A nanobody against a Lactobacillaceae helix-turn-helix domain-containing protein

Target sequence: MKIQTLTKEEQRLISFLPAGAERPRSQSELAALLYGNASNENKRKVRKLVNQSILDGAPVGSLHRSYNAGYFLITNEDERLAALQTLRTQSSSLIKRADKLRRTALWTN

Starting nanobody, numbered sequentially rather than by an antibody scheme: QVQLVETGGGLVQPGGSLRLSCTASGFIFEINMMTWYRQAPGKQRELVAVILSDGNITNYTDSVRGRFTISRDNTKNMVYLQMNSLKPEDTAVYYCNVNMGSSWGQGTQVTVSS

This is the structural model for those sequences.
């Protein structure tokens, strides 16, 4: 059984995540904490870092509500299952859009 | 192979203190973050504390912040949990873990009761 080692940057992300889903930290706030400001470039870096940390085994969860979007450190199984469902929902949405584009006949004309 | 051995649990009165230890082997200890989890009877396992590889940065769940202190000794491959001001709600089996992975030890029982 191999240990999936988290990078120093991923570990810093973990240190700034609130433990639990009650008060997620926004990508703007994380960008400021990790990279010094909340520029669009730094917010993109946060999204990439979160995605990579999940792939590397970190229990990072997300909330996608309009008024309470953000990231948190998953603390229990209920939170893990909720975060998993969020990712599954995003995947389904992307698949639907790709399917619509596949059926577009613009270049056949 | 990853091995994690928790010790230091016991029976203590409310307001008391305990220090848990975790001996780790089978991986490069100093480059990995370490965590403590706990599981109370009838409850799901929950995160308690996290310590980064360099030992200077920690995170805690709200229920233990200010009472528990996680620390590590990279020369001994050990992680510790100092538990002060213990409450009956802290009664649980405590587990250490590496990088929040799937390897678990036997845990150590902490019971806070009068």
């Amino acid at each position: 059984m191999k240990i999936q080692t988290l990078t120093k940057e991923e570990q810093r992300l973990i240190s700034f995540l609130p433990a639990g889903a009650e008060r997620p930290r926004s990508q703007s706030e994380l960008a400021a904490l990790l990279y010094g400001n909340a520029s669009n470039e730094n917010k993109r870096k946060v999204r990439k870092l979160v995605n990579q940390s999940i792939l590397d085994g970190a229990p990072v969860g997300s909330l996608h509500r309009s008024y309470n979007a953000g990231y948190f450190l998953i603390t229990n199984e209920d939170e893990r299952l909720a975060a998993l469902q969020t990712l599954r929902t995003q995947s389904s949405s992307l698949i639907k859009r790709a399917d619509k584009l596949r059926r577009t006949a613009l270049w056949t004309n | 192979q990853v091995q994690l051995v928790e010790t230091g649990g016991g029976l203590v009165q409310p307001g008391g203190s305990l220090r848990l230890s975790c001996t780790a082997s089978g991986f490069i200890f100093e480059i990995n973050m370490m965590t403590w989890y706990r599981q109370a009877p009838g409850k799901q396992r929950e995160l308690v504390a996290v310590i980064l590889s360099d030992g200077n940065i920690t995170n805690y769940t709200d229920s233990v912040r200010g009472r528990f202190t996680i620390s590590r000794d990279n020369t001994k491959n050990m992680v510790y949990l100092q538990m002060n001001s213990l409450k009956p709600e802290d009664t649980a089996v405590y587990y250490c873990n590496v990088n929040m992975g799937s390897s678990w030890g036997q845990g150590t029982q902490v019971t806070v009761s009068s």

All structures and binding effects here are predicted by computation, not measured in a laboratory.

Round 1. V50Q/I57V/S102R/S103Y replaces CDR2 and CDR3 residues that only graze the target: V50 at target I14 and L73, I57 at S15, and both serines at M1. Carrying these edits, the binder is predicted to bind far worse than the starting design, which remains the working design. No reliable complex emerges, so contacts cannot explain the loss.

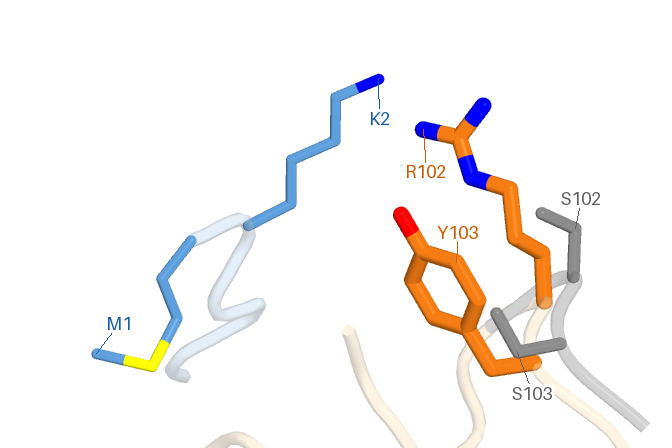
S102R and S103Y near target M1 and K2, with old side chains gray, new ones orange and target residues blue. Each close-up shows one of several predicted models, with close polar atoms joined by dashes; the text follows the consensus of the predictions, so the two can differ.

Round 2. N59I removes a CDR2 asparagine that hydrogen-bonds to the backbone of target I14 and L17. The model suggests much higher affinity, and this becomes the working design. The isoleucine rests against target I14 and L73, while binder L52 and I57 gain contact with target S15, and binder T61 with target T75. Covering this nonpolar patch probably pays better than hydrogen bonds that water can also supply.

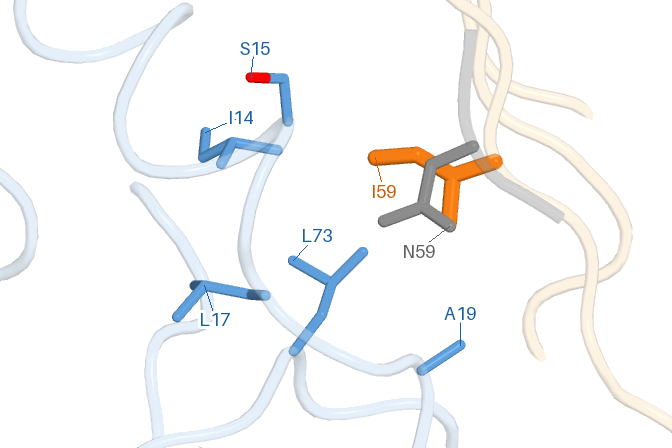
N59I with target I14, S15, L17, A19 and L73.

Round 3. L52W/S103P changes a CDR2 leucine lying against target Q11 and S15, and a serine with no lasting contact. The variant is predicted to associate far less readily than the working design and is dropped. Its placement is uncertain. Tryptophan may crowd the target helix, or proline may distort CDR3.

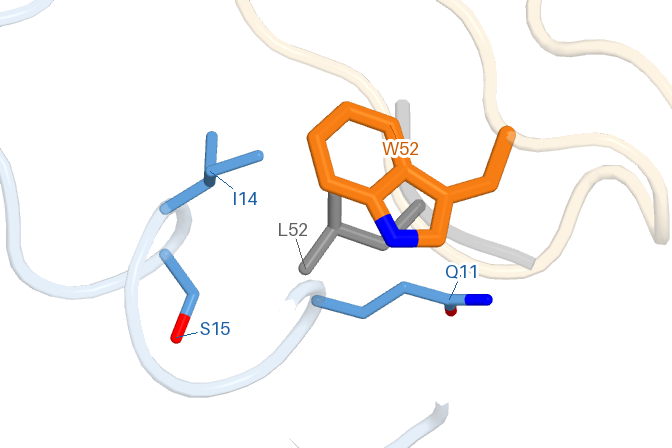
L52W with target Q11, I14 and S15.

Round 4. I31H/I59T alters CDR1's I31, which touches target T5 and bonds through its backbone to Q11, along with the isoleucine covering target I14 and L73. Predicted engagement wanes sharply, and neither edit is kept. Binder H31 retains only the backbone bond, and T59 merely brushes target L17. Both positions give up nonpolar contact, a likely cost.

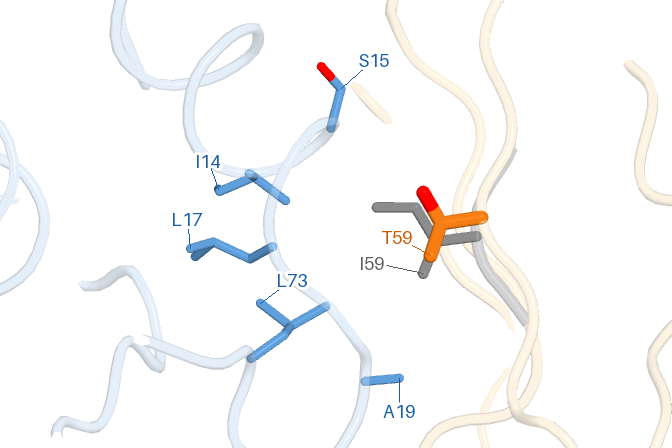
I59T with target I14, S15, L17, A19 and L73.

Round 5. N32T/I57S/I59N/M100A spans all three CDRs. Binder N32 hydrogen-bonds to target T5, I57 meets S15, I59 covers I14 and L73, and M100 touches P59 and L73. Relative to the working design, the set greatly weakens the modelled association and is discarded. Binder T32 and S57 make only faint contact, N59 bonds to the target L17 backbone, and A100 no longer reaches target L73. Reversing round 2 probably accounts for much of the loss.

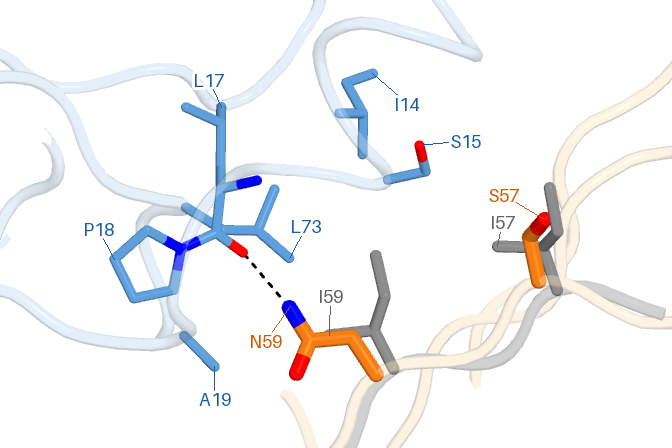
I59N and I57S with target I14, S15, L17 and L73.

Round 6. L52E/I59Y/N99I/M100I replaces the binder's nonpolar contacts with target Q11, S15, I14, L73 and P59, and removes N99's hydrogen bond to the target Q4 backbone. With these edits, predicted binding is severely impaired, so the working design stands. No dependable structure results. A buried charge at 52 or an oversized ring at 59 could be responsible.

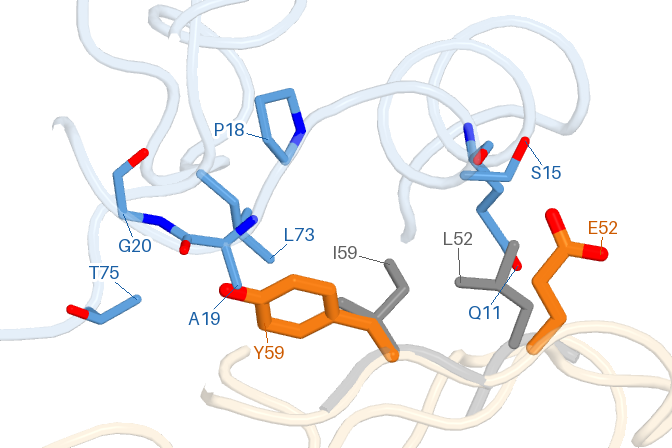
I59Y and L52E, laid onto the earlier design's pose, with target Q11, S15, L73 and T75.

Round 7. S53G/V98I changes a CDR2 serine whose side chain and backbone both hydrogen-bond to target Q11, and a CDR3 valine touching target I3. The model puts affinity lower than before, and the pair is set aside. Binder I98 still reaches target I3, but G53 loses its bonds, and contacts with target T5 and T75 fall away. The serine probably helps hold the loop in position.

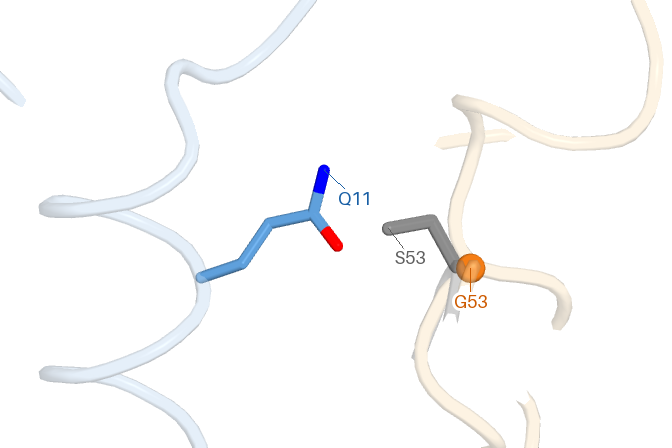
S53G with target Q11.

Round 8. I31K/V50P/S53R/S103F alters binder I31 at target T5 and Q11, V50 at the edge of target L73, S53 bonded to target Q11, and the free S103. The variant is expected to associate much less readily and is not kept. Binder R53 reaches target K8 and F103 meets target M1 and I3, but K31 makes only glancing contact and CDR2's hold on target S15 shifts. Added positive charge near target K8 may be unfavorable, as may proline in a binder strand.

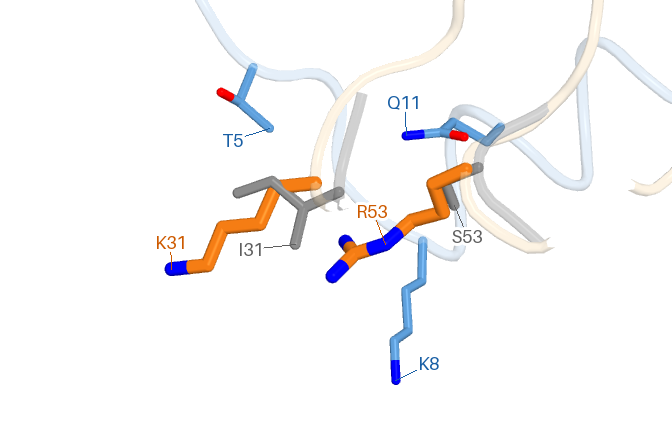
S53R and I31K with target T5, K8 and Q11.

Round 9. F27H/V98A changes CDR1 and CDR3 residues that both lean on target I3. Computed engagement persists about unchanged, and the working design stays. Both positions largely let go, but binder I31 moves onto target I3 and N32 bonds to the target L6 backbone. CDR1 seems able to compensate along this N-terminal stretch.

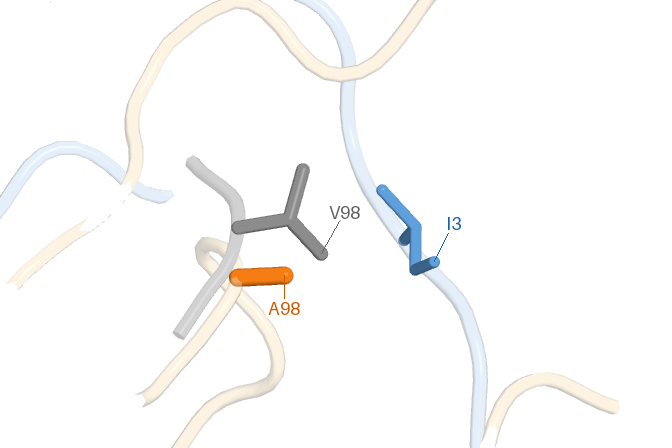
V98A with target I3.

Round 10. N99V removes the CDR3 hydrogen bond to the target Q4 backbone. Against the working design, it leaves the predicted association essentially unaltered and is not adopted. The valine touches target P59, while binder M100 shifts from there to target G57. The hydrogen bond appears replaceable by nonpolar contact.

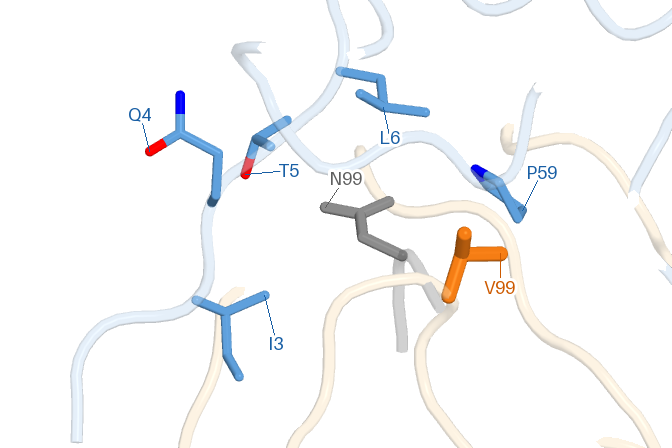
N99V with target Q4, L6 and P59.

Round 11. I59Y/N99E replaces the isoleucine on target I14 and L73 and the asparagine bonded to target Q4. Carrying both, the binder is far poorer in predicted binding, and they are dropped. As in round 6, which shares I59Y, the complex cannot be placed with confidence. The ring may not fit, although glutamate near nonpolar target P59 could also hurt.

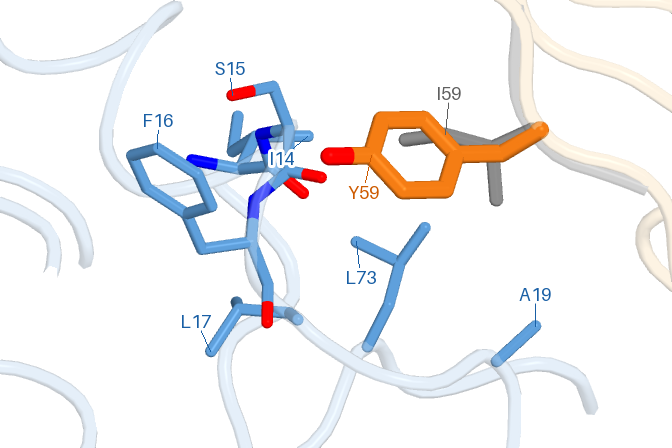
I59Y, laid onto the earlier design's pose, with target I14, L17, A19 and L73.

Round 12. N32I/L52Y changes the asparagine bonded to target T5 and the leucine against target Q11 and S15. The model suggests far lower affinity, and the working design is retained. It finds no trustworthy arrangement. This echoes round 3 and hints at limited room at 52, though isoleucine at 32 also gives up a hydrogen bond.

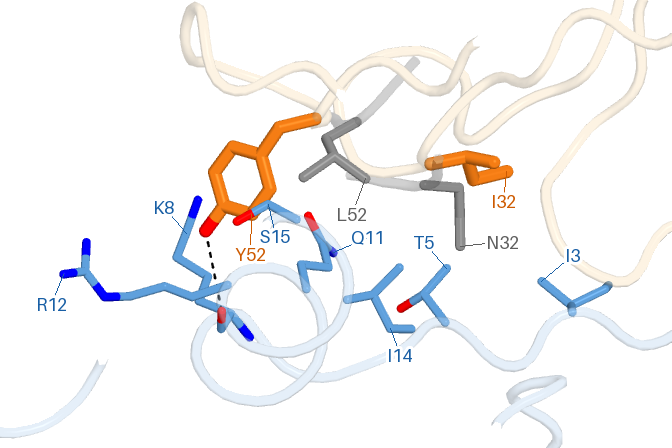
L52Y and N32I with target T5, Q11, I14 and S15.

Round 13. F27L/V50T alters the ring on target I3 and the valine skimming target L73. The variant is predicted to associate less readily and is left behind. Neither new residue holds a contact, and binder I31 and N32 lose target T5. Since round 9 tolerates losing F27, the polar threonine is a suspect, but neither edit is isolated.

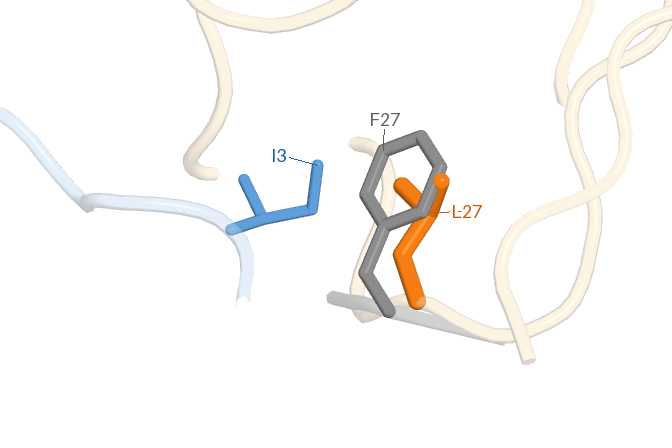
F27L with target I3.

Round 14. F29D/N32T/D54Y/N99V changes F29 and D54, which make no lasting contact, plus the asparagines bonded to target T5 and Q4. Predicted engagement intensifies, and all four edits enter the working design. Binder Y54 lies along target K8, Q11 and R12 and bonds to Q11 through its backbone. Binder T32 touches target T5 and bonds to the L6 backbone, V99 meets target G57, and D29 stays free. Aromatic rings suit the long side chains of lysine and arginine, so Y54 plausibly contributes, though no edit can take sole credit.

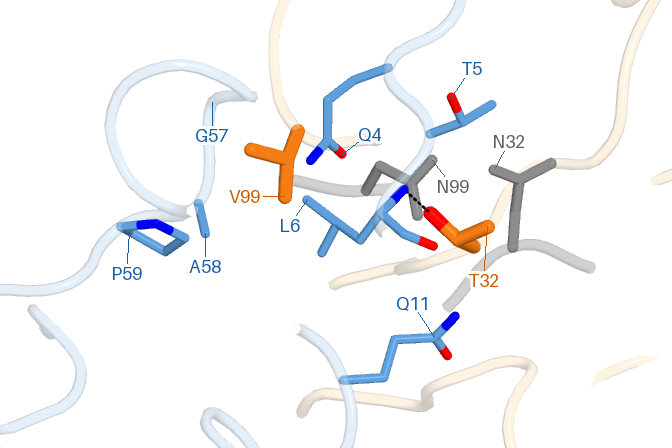
N99V and N32T with target T5, L6, G57 and P59.

Round 15. F27I/V50I/Y54H/G101V alters F27, now only brushing target M1 and I3, V50 near target L73, Y54 on the target helix, and the free G101. Relative to the working design, the modelled association hardly changes, and the set is not kept. Binder H54 holds target K8 and Q11 but loses R12, while CDR1 gains hydrogen bonds to the backbone of target M1 and I3. Gains and losses may cancel.

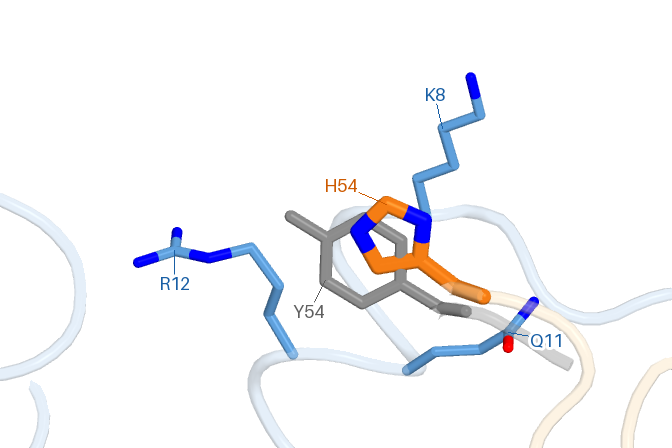
Y54H with target K8, Q11 and R12.

Round 16. T32G/I59N removes the threonine at target T5 and L6 and the isoleucine at target I14 and L73. With this pair, predicted binding is impaired, so both are discarded. Binder G32 only grazes target Q11, and N59 returns to the target L17 backbone. The loss agrees with round 2, and glycine's missing side chain may add to it.

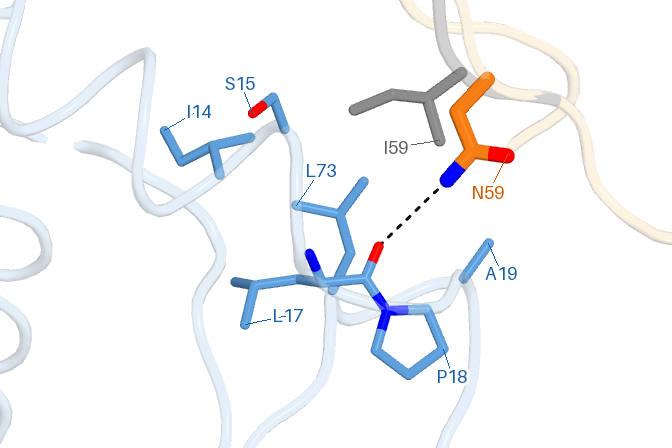
I59N with target I14, L17 and L73.

Round 17. I28T/D29N changes adjacent CDR1 residues, the first skimming target I3 and the second making no lasting contact. The model suggests higher affinity, and the pair joins the working design. Binder T28 hydrogen-bonds to the target M1 backbone through both side chain and backbone. Binder N29 touches target K2 and I3 and bonds to the I3 backbone, while F27 settles against target M1. Small, neutral polar residues seem to suit this exposed backbone.

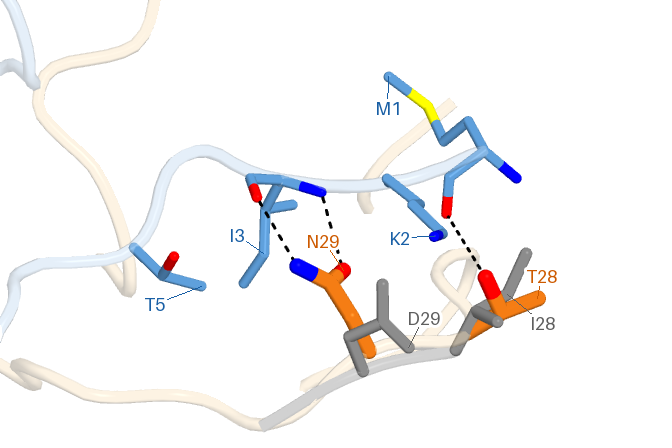
D29N and I28T with target M1, K2, I3 and T5.

Round 18. I57V/M100L alters the isoleucine on target S15 and the methionine on target G57 and P59. The variant is predicted to associate about as readily as the working design, which is retained. Binder V57 keeps its contact, while L100 only brushes target G57, suggesting that methionine's reach is not essential.

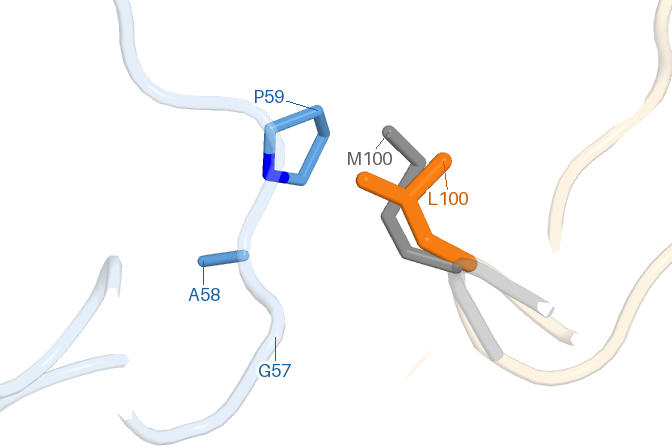
M100L with target G57, A58 and P59.

The best design comes from round 17 and carries I28T/F29N/N32T/D54Y/N59I/N99V. It is predicted to bind far better than the start, with a confidently modelled interface.

Final sequence: QVQLVETGGGLVQPGGSLRLSCTASGFTNEITMMTWYRQAPGKQRELVAVILSYGNITIYTDSVRGRFTISRDNTKNMVYLQMNSLKPEDTAVYYCNVVMGSSWGQGTQVTVSS

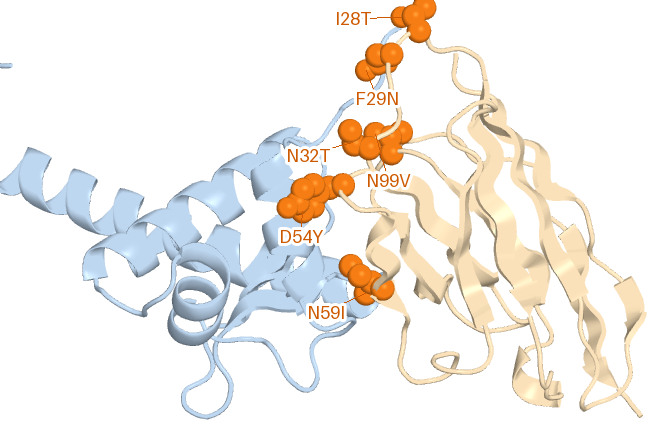
The final complex, with the target pale blue, the binder pale orange and side chains that differ from the start as orange spheres.

The predictions most clearly favor isoleucine at binder position 59, covering target I14 and L73. Along the neighboring target helix, they favor leucine at binder 52, serine at 53 bonded to target Q11, and a ring at 54 against target K8. For the target's N-terminal stretch, they favor small hydrogen-bonding residues: binder T28, N29 and T32. Framework Q44 and L47, never edited, bond to target T75, E77 and D78. Binder positions 27 and 98 to 100 tolerate some uncharged substitutions.

The predictions disfavor polar or aromatic residues at binder 59, large rings or glutamate at 52, and loss of the serine at 53. Apart from asparagine at 59, these cautions rest on combined edits and are less certain.